A phenylalanine on a loop, beside a run of largely hydrophobic strands, was the most distinctive residue of the site on this target, a VOC family protein from Gammaproteobacteria.

Target sequence: MSGSVDIGFNGNCEEAFEFYSANLGGMVGRIFREGASENGRVVHGDIVIHGLTITGGDVSKGDYKLPQGVNLLLAGLDDHTVRTYFEVLSKDGVSVMHPQKTFFSTCYAMVIDKFGVPWKLNSGS

Starting binder, an 89-residue minibinder: SSEEEPEELAELYRKMAEELRRNLNEAQREAEEAEARPEDDPDNPEAPEARARLLELAIIVLQQTLQEFEAQGQIALRKALEEERREHQ

The predicted pose of the binder on its target:
């Protein structure tokens, strides 16, 4: 039994999953498309990143909304990985808080990536 | 595990809020520049619109997070001042 976070994407779900696979150690599961075309809209896909399961698909044009009030949290990373992931996610994204010490973490960061996905990155040391 | 003293917590939130405000100002500046030069790439017309949409959403998130950190910082500052007063009675 496992849960997931379901995220609607603005036409770029597969690009996002490929990005997370290439850069964050994500493992893409299944990708289902509308119609028979390889260029079809992604109706459903899933990826696992360090135990975090994300499901999602492309929403209709004009219906996309930022996932508000939530963040995807990658915890238990080491400081180097937090810094590395932040650099990758912040490229063409928007930095909220750069990797730094907080009262609960030796290295903590917040960033919105270029796909509109908001992240929290936390080291466990 | 240990908790930070209220004074240290207030200072941490203050520093984080300062960074969020800088990032908010930068996002707003970039959004204004994007509006001044719309549709500069006819071969990729969706890229400027996609960036502008991301910035609009990011500004909302930055504003909300800044509000939260400012509120938490004020709570921590109030506790720090109350503890200082008790210690000097």
């Amino acid at each position: 039994m496992s849960g997931s976070v379901d995220i609607g994407f603005n036409g770029n779900c597969e690009e996002a999953f490929e990005f997370y696979s290439a850069n964050l150690g994500g493992m893409v599961g299944r990708i289902f498309r509308e119609g028979a075309s390889e260029n079809g809209r992604v109706v459903h896909g899933d990826i696992v990143i360090h135990g975090l399961t994300i499901t999602g698909g492309d929403v209709s044009k004009g219906d996309y909304k930022l996932p508000q009030g939530v963040n995807l949290l990658l915890a238990g990373l080491d400081d180097h990985t937090v810094r590395t992931y932040f650099e990758v996610l912040s490229k063409d994204g928007v930095s909220v808080m750069h990797p730094q010490k907080t009262f609960f973490s030796t290295c903590y960061a917040m960033v919105i990536d270029k796909f509109g996905v908001p992240w929290k990155l936390n080291s466990g040391s | 595990s240990s908790e930070e003293e209220p004074e240290e917590l207030a200072e941490l939130y203050r520093k984080m809020a300062e960074e969020l405000r800088r990032n908010l100002n930068e996002a707003q500046r970039e959004a204004e520049e994007a509006e001044a030069r719309p549709e500069d790439d006819p071969d990729n017309p969706e890229a400027p619109e996609a960036r502008a949409r991301l910035l609009e959403l990011a500004i909302i998130v930055l504003q909300q997070t800044l509000q939260e950190f400012e509120a938490q910082g004020q709570i921590a500052l109030r506790k720090a001042l109350e503890e200082e007063r008790r210690e000097h009675q």

That residue, the target's Phe103, lay against Leu9, Leu12 and Tyr13 of the binder's first helix, while the second helix covered the target's Val94, Val96 and Ile112. All structures and outcomes here came from computation, not experiment. Each candidate was built on and compared with the parent, the best design so far. Changes were always to the binder, and the residues they contacted were the target's.

## Candidate 1

With histidine in place of Arg51 and arginine in place of Leu55, the binder was predicted to bind less avidly. Arg51, on the second helix, had hydrogen-bonded to the backbone of the target's Asp92 and Gly93, which the shorter histidine apparently could not reach. Position 55 only grazed Val94 either way.

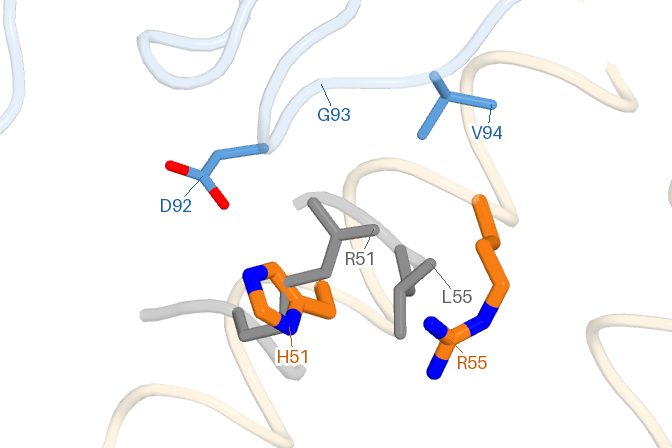
Histidine 51 and arginine 55 near Asp92, Gly93 and Val94, with old side chains gray, new ones orange and target residues blue. Only one of the repeated predictions is pictured each time, with dashes for its possible hydrogen bonds; the text counts only contacts that most of the models share.

## Candidate 2

The sequence containing glutamine in place of Met16 and tyrosine in place of Arg53 was predicted to bind about as tightly as the parent, which was kept. Gln16 still rested on the target's Met97 and added hydrogen bonds to Gln100 and the Lys101 backbone, perhaps offsetting the loss of Arg53's hold on Tyr64.

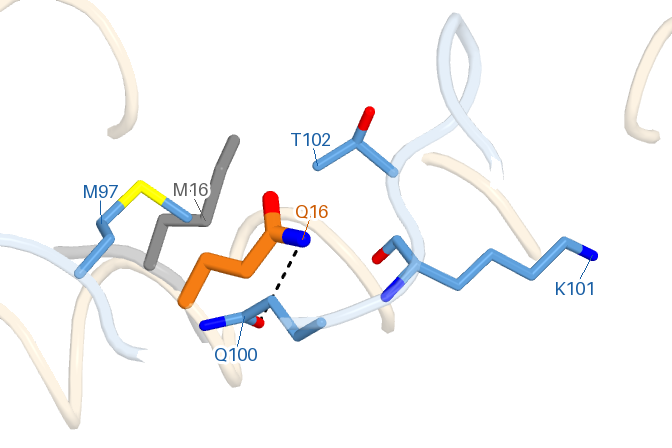
Glutamine 16 with the target's Met97, Gln100 and Lys101.

## Candidate 3

The model suggested that tryptophan in place of Glu19 and glycine in place of Arg51 left affinity far lower. Glu19, on the first helix, had hydrogen-bonded to the target's His98 and Gln100, so both helices lost a polar anchor. No reliable pose emerged to show the new contacts.

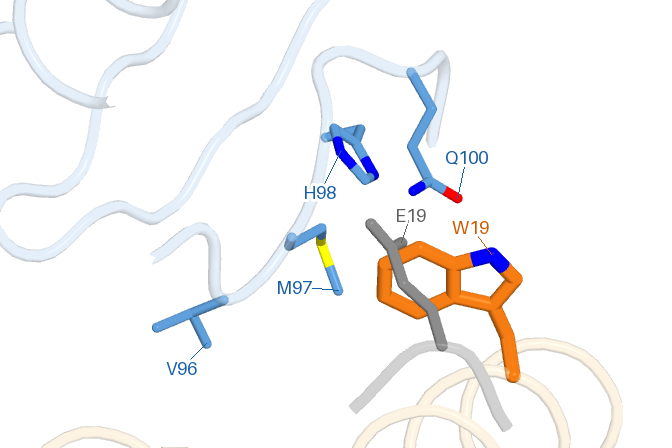
Tryptophan 19 with the target's His98 and Gln100.

## Candidate 4

With threonine in place of Glu19 and glutamate in place of Arg51, the binder was expected to bind far less avidly. Thr19 merely brushed the target's Gln100, and Glu51 made no lasting contact. A carboxylate cannot donate hydrogen bonds to backbone carbonyls as arginine can.

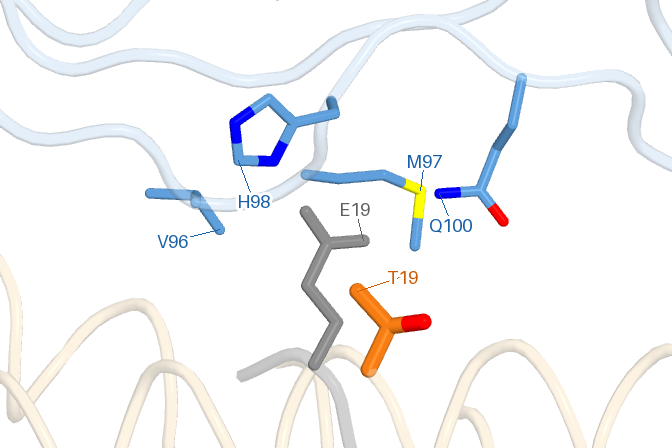
Threonine 19 with the target's His98 and Gln100.

## Candidate 5

The sequence containing arginine in place of Leu57 and tryptophan in place of Val61 was predicted to bind more tightly, and became the parent. On the second helix, Val61 had reached only the target's Leu66 and Ile112. Trp61 spread across Asn71, Val96, Met110, Ile112, Pro118 and Lys120, a surface suited to a broad ring. Arg57 kept leucine's contact with Leu66 while hydrogen-bonding to Asn71 and the Pro67 backbone. Either change could have supplied the gain.

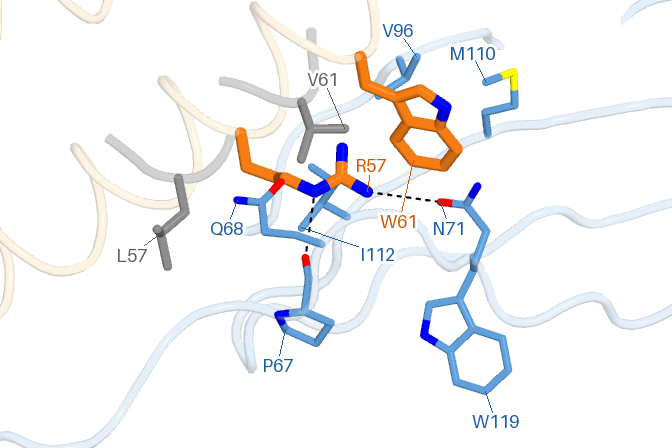
Tryptophan 61 and arginine 57 among the target's Pro67, Asn71, Val96, Met110 and Ile112.

## Candidate 6

The model suggested that aspartate in place of Glu19 and tyrosine in place of Leu20 left affinity lower. Asp19 held the target's His98 and regained Gln100, while Tyr20 added Val96 to leucine's contact with Met97. However, the binder's Leu55, Arg57 and Phe69 all lost contacts, so the bulky ring may have unsettled the second helix.

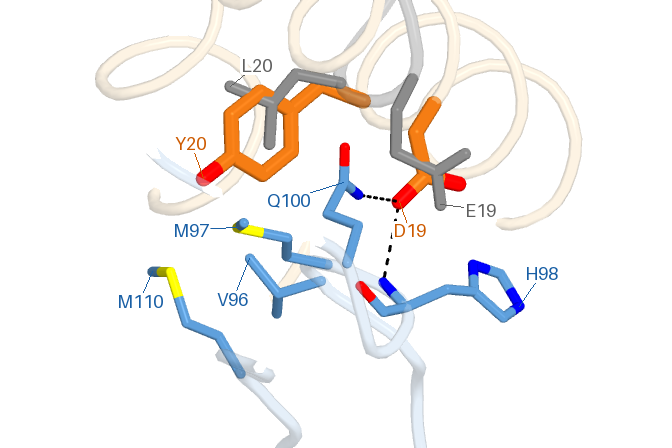
Aspartate 19 and tyrosine 20 near the target's Val96, Met97, His98 and Gln100.

## Candidate 7

With methionine in place of Glu4 and lysine in place of Arg53, the binder was predicted to bind much as before, and the parent stayed. Met4, in a loop, gained packing against the target's Phe103, while Lys53 largely let go of Leu66, plausibly an even trade.

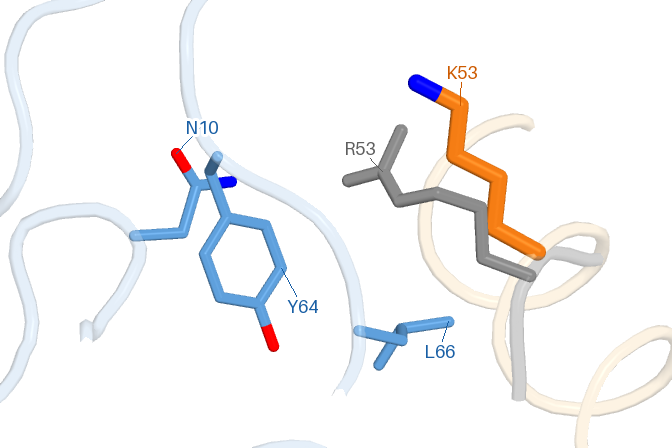
Lysine 53 near the target's Tyr64 and Leu66.

## Candidate 8

The sequence containing tyrosine in place of Leu20 and isoleucine in place of Arg57 was predicted to bind far more loosely. Ile57 still lay against the target's Leu66 and Ile112 but could not hydrogen-bond to Pro67 or Asn71. Tyr20 reached Met110 as the binder's Thr65 lost it, hinting at crowding.

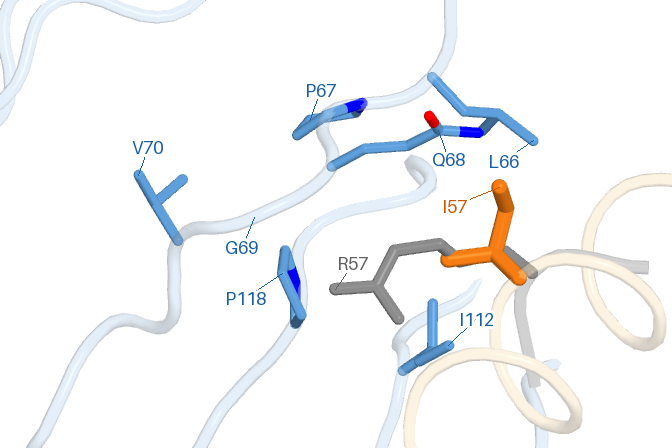
Isoleucine 57 near the target's Leu66, Pro67, Gln68 and Ile112.

## Candidate 9

The model suggested that aspartate in place of Glu19 and isoleucine in place of Pro38 left affinity far higher, and this design became the parent. Asp19 again hydrogen-bonded to the target's His98 and Gln100, and the binder's Leu54 settled onto Val94 and Ile112. Position 38 made no lasting target contact before or after, though removing proline may have steadied the first helix. Since Asp19 also appeared in candidate 6, it could not take the credit alone.

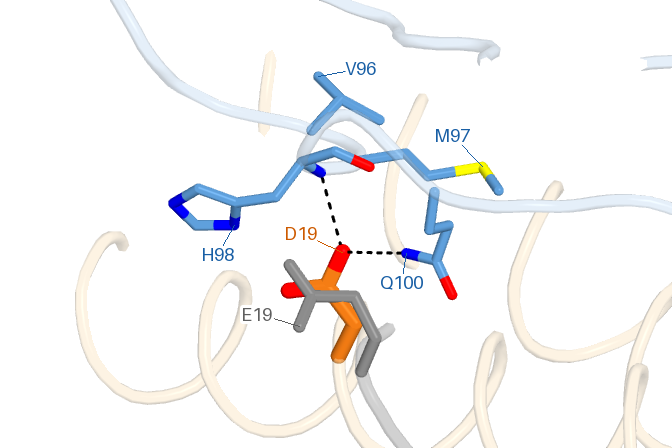
Aspartate 19 with the target's His98 and Gln100.

## Candidate 10

With methionine in place of Gln72 and alanine in place of Gly73, the binder was expected to bind less avidly. Neither second-helix position touched the target consistently, before or after, so direct contacts did not explain the loss.

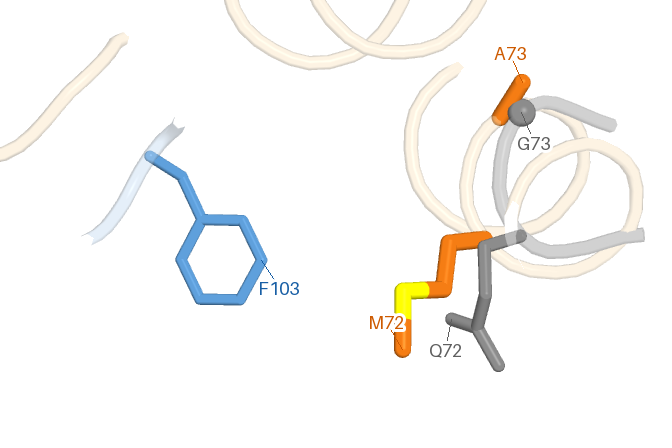
Methionine 72 and alanine 73, shown with the target's Phe103.

## Candidate 11

The sequence containing phenylalanine in place of Asn23 and lysine in place of Arg51 was predicted to bind far more loosely. Asn23, on the first helix, had hydrogen-bonded to the target's Val96 backbone. Phe23 could not, and lay on Met97 and His98 as the binder's Asp19 lost its bonds to His98. Lys51 kept the bond to Gly93 but not Asp92.

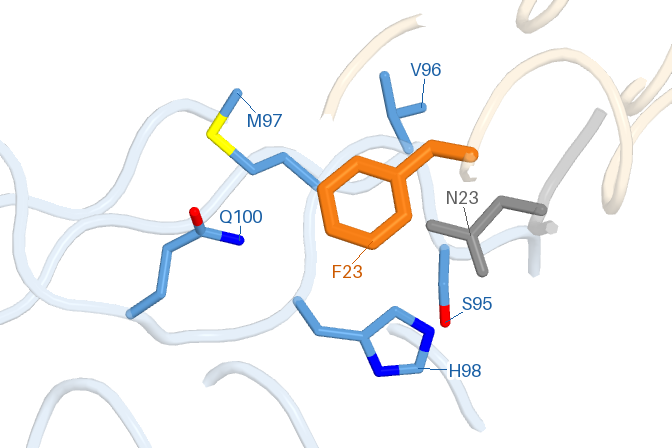
Phenylalanine 23 near the target's Val96, Met97 and His98.

## Candidate 12

The model suggested that alanine in place of Lys15 and valine in place of Ala58 left affinity far lower. Position 15 scarcely met the target's Gln100 either way. Val58 added Ile112 to alanine's contact with Val94, but the binder's Asn23 and Thr65 lost packing, as though the branched side chain propped the surfaces apart.

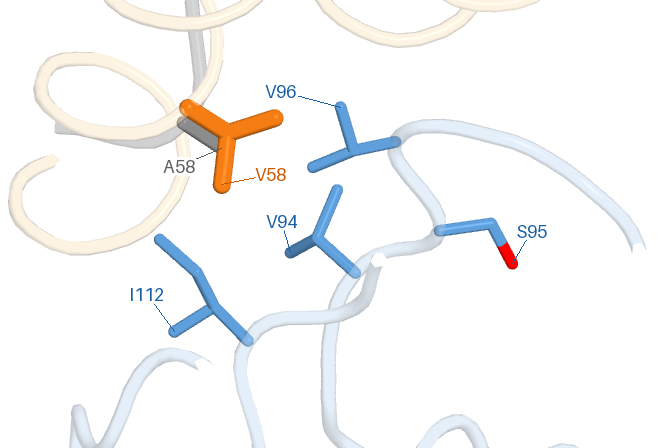
Valine 58 against the target's Val94 and Ile112.

## Candidate 13

With valine in place of Ala58 and threonine in place of Trp61, the binder was predicted to bind far less avidly. Of tryptophan's broad footprint on the target, Thr61 retained only Val96. Val58 again reached Ile112 and may have shared the blame.

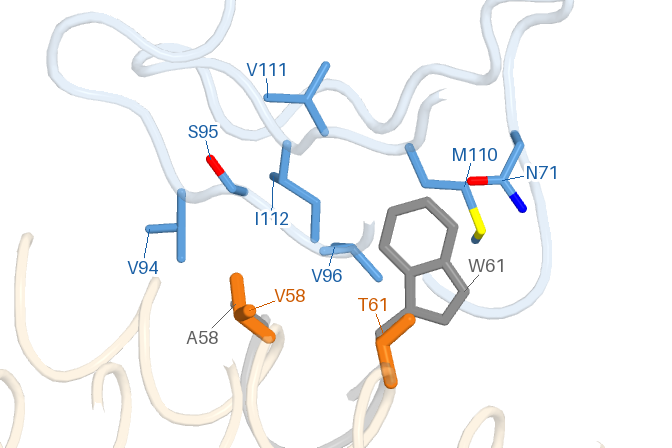
Threonine 61 and valine 58 near the target's Val94, Val96, Met110 and Ile112.

## Candidate 14

The sequence containing phenylalanine in place of Leu55 and methionine in place of Arg57 was predicted to bind more loosely. Phe55 rested on the target's Val94 as leucine had. Met57 packed against Leu66, Ile112 and Pro118 but gave up the Pro67 hydrogen bond, and the binder's Arg51 lost its backbone bonds too. Packing apparently did not compensate.

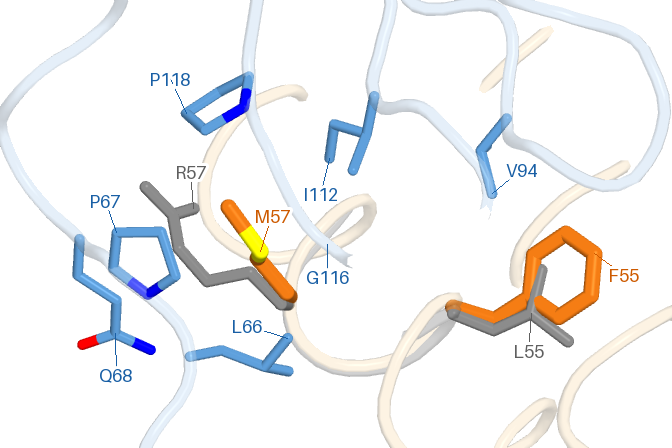
Methionine 57 and phenylalanine 55 near the target's Leu66, Pro67, Val94 and Ile112.

## Candidate 15

The model suggested that methionine in place of Asn23 and phenylalanine in place of Leu54 left affinity far lower. Met23 lost the hydrogen bond to the target's Val96. Phe54 extended beyond Val94 and Ile112 to Gly93, Asp113 and Lys114, but the pose shifted, perhaps to accommodate it, and the binder's Tyr13 left Phe103.

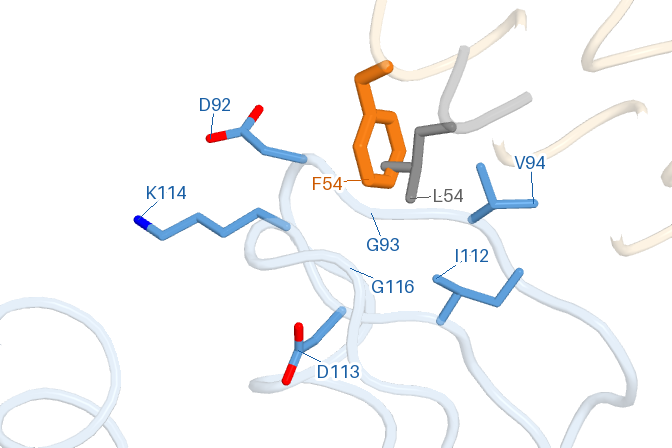
Phenylalanine 54 among the target's Val94, Ile112, Asp113 and Lys114.

## Candidate 16

With tyrosine in place of Glu4 and histidine in place of Arg51, the binder was expected to bind far less avidly. Tyr4 kept contact with the target's Phe103 but forfeited the salt bridge that Glu4 made to Lys101 in this parent. His51 again failed to hydrogen-bond to Asp92 and Gly93.

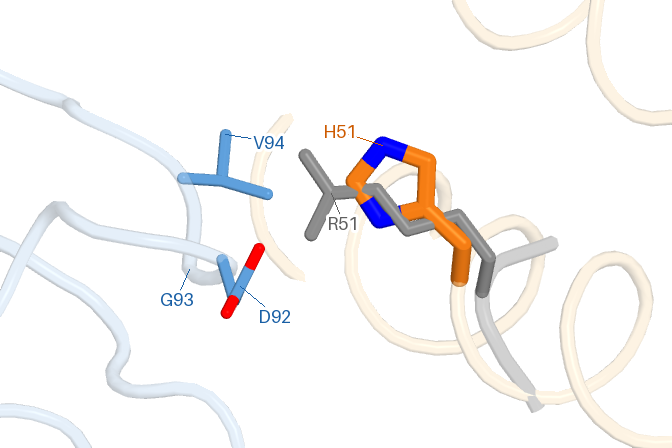
Histidine 51 near the target's Asp92, Gly93 and Val94.

## Candidate 17

The sequence containing proline in place of Asp19 and histidine in place of Leu62 was predicted to bind far more loosely. Pro19 lost the bonds to the target's His98 and Gln100 and may have distorted the first helix. His62 kept leucine's packing on Val96 and added hydrogen bonds to the Ser95 and Val96 backbone, without rescuing the design.

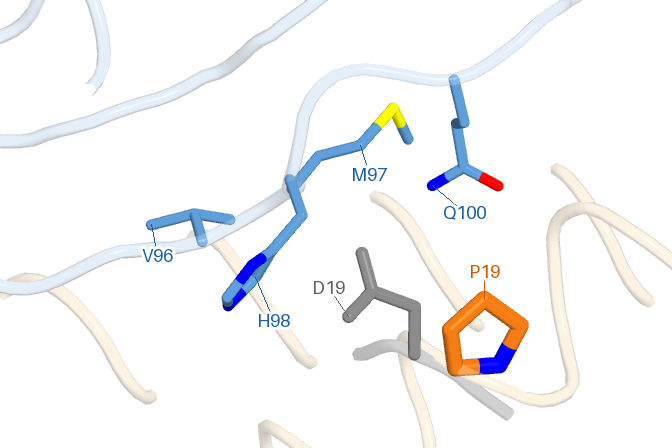
Proline 19 near the target's His98 and Gln100.

## What the target wanted

The best design was candidate 9, which carried Asp19, Ile38, Arg57 and Trp61 and was predicted, with a confidently modelled interface, to bind far more tightly than the start.

Final sequence: SSEEEPEELAELYRKMAEDLRRNLNEAQREAEEAEARIEDDPDNPEAPEARARLLERAIIWLQQTLQEFEAQGQIALRKALEEERREHQ

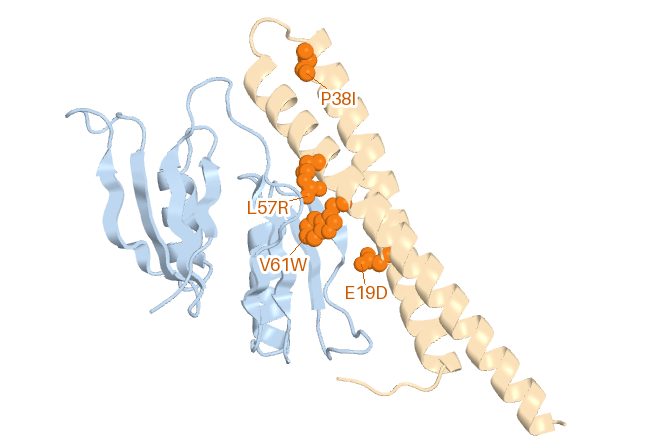
The final complex, with the target pale blue, the binder pale orange and side chains differing from the start as orange spheres.

The predictions favored a hydrophobic center with polar anchors around it. At the center, the binder's Trp61 covered the target's strands around Met110 and Ile112, supported by leucines at 54 and 62 and a small alanine at 58. The binder's Leu9, Leu12 and Tyr13 covered the target's Phe103.

The favored anchors were a carboxylate at 19 for the target's His98 and Gln100, asparagine at 23 for the Val96 backbone, arginine at 51 for the Asp92 and Gly93 backbone, and arginine at 57 for the Pro67 backbone. Position 53 appeared more tolerant.

Changes were always paired, so single-residue lessons remained inferences. Still, the predictions argued against trading these anchors for hydrophobic packing, shrinking position 61, or adding bulk at 20, 54 or 58.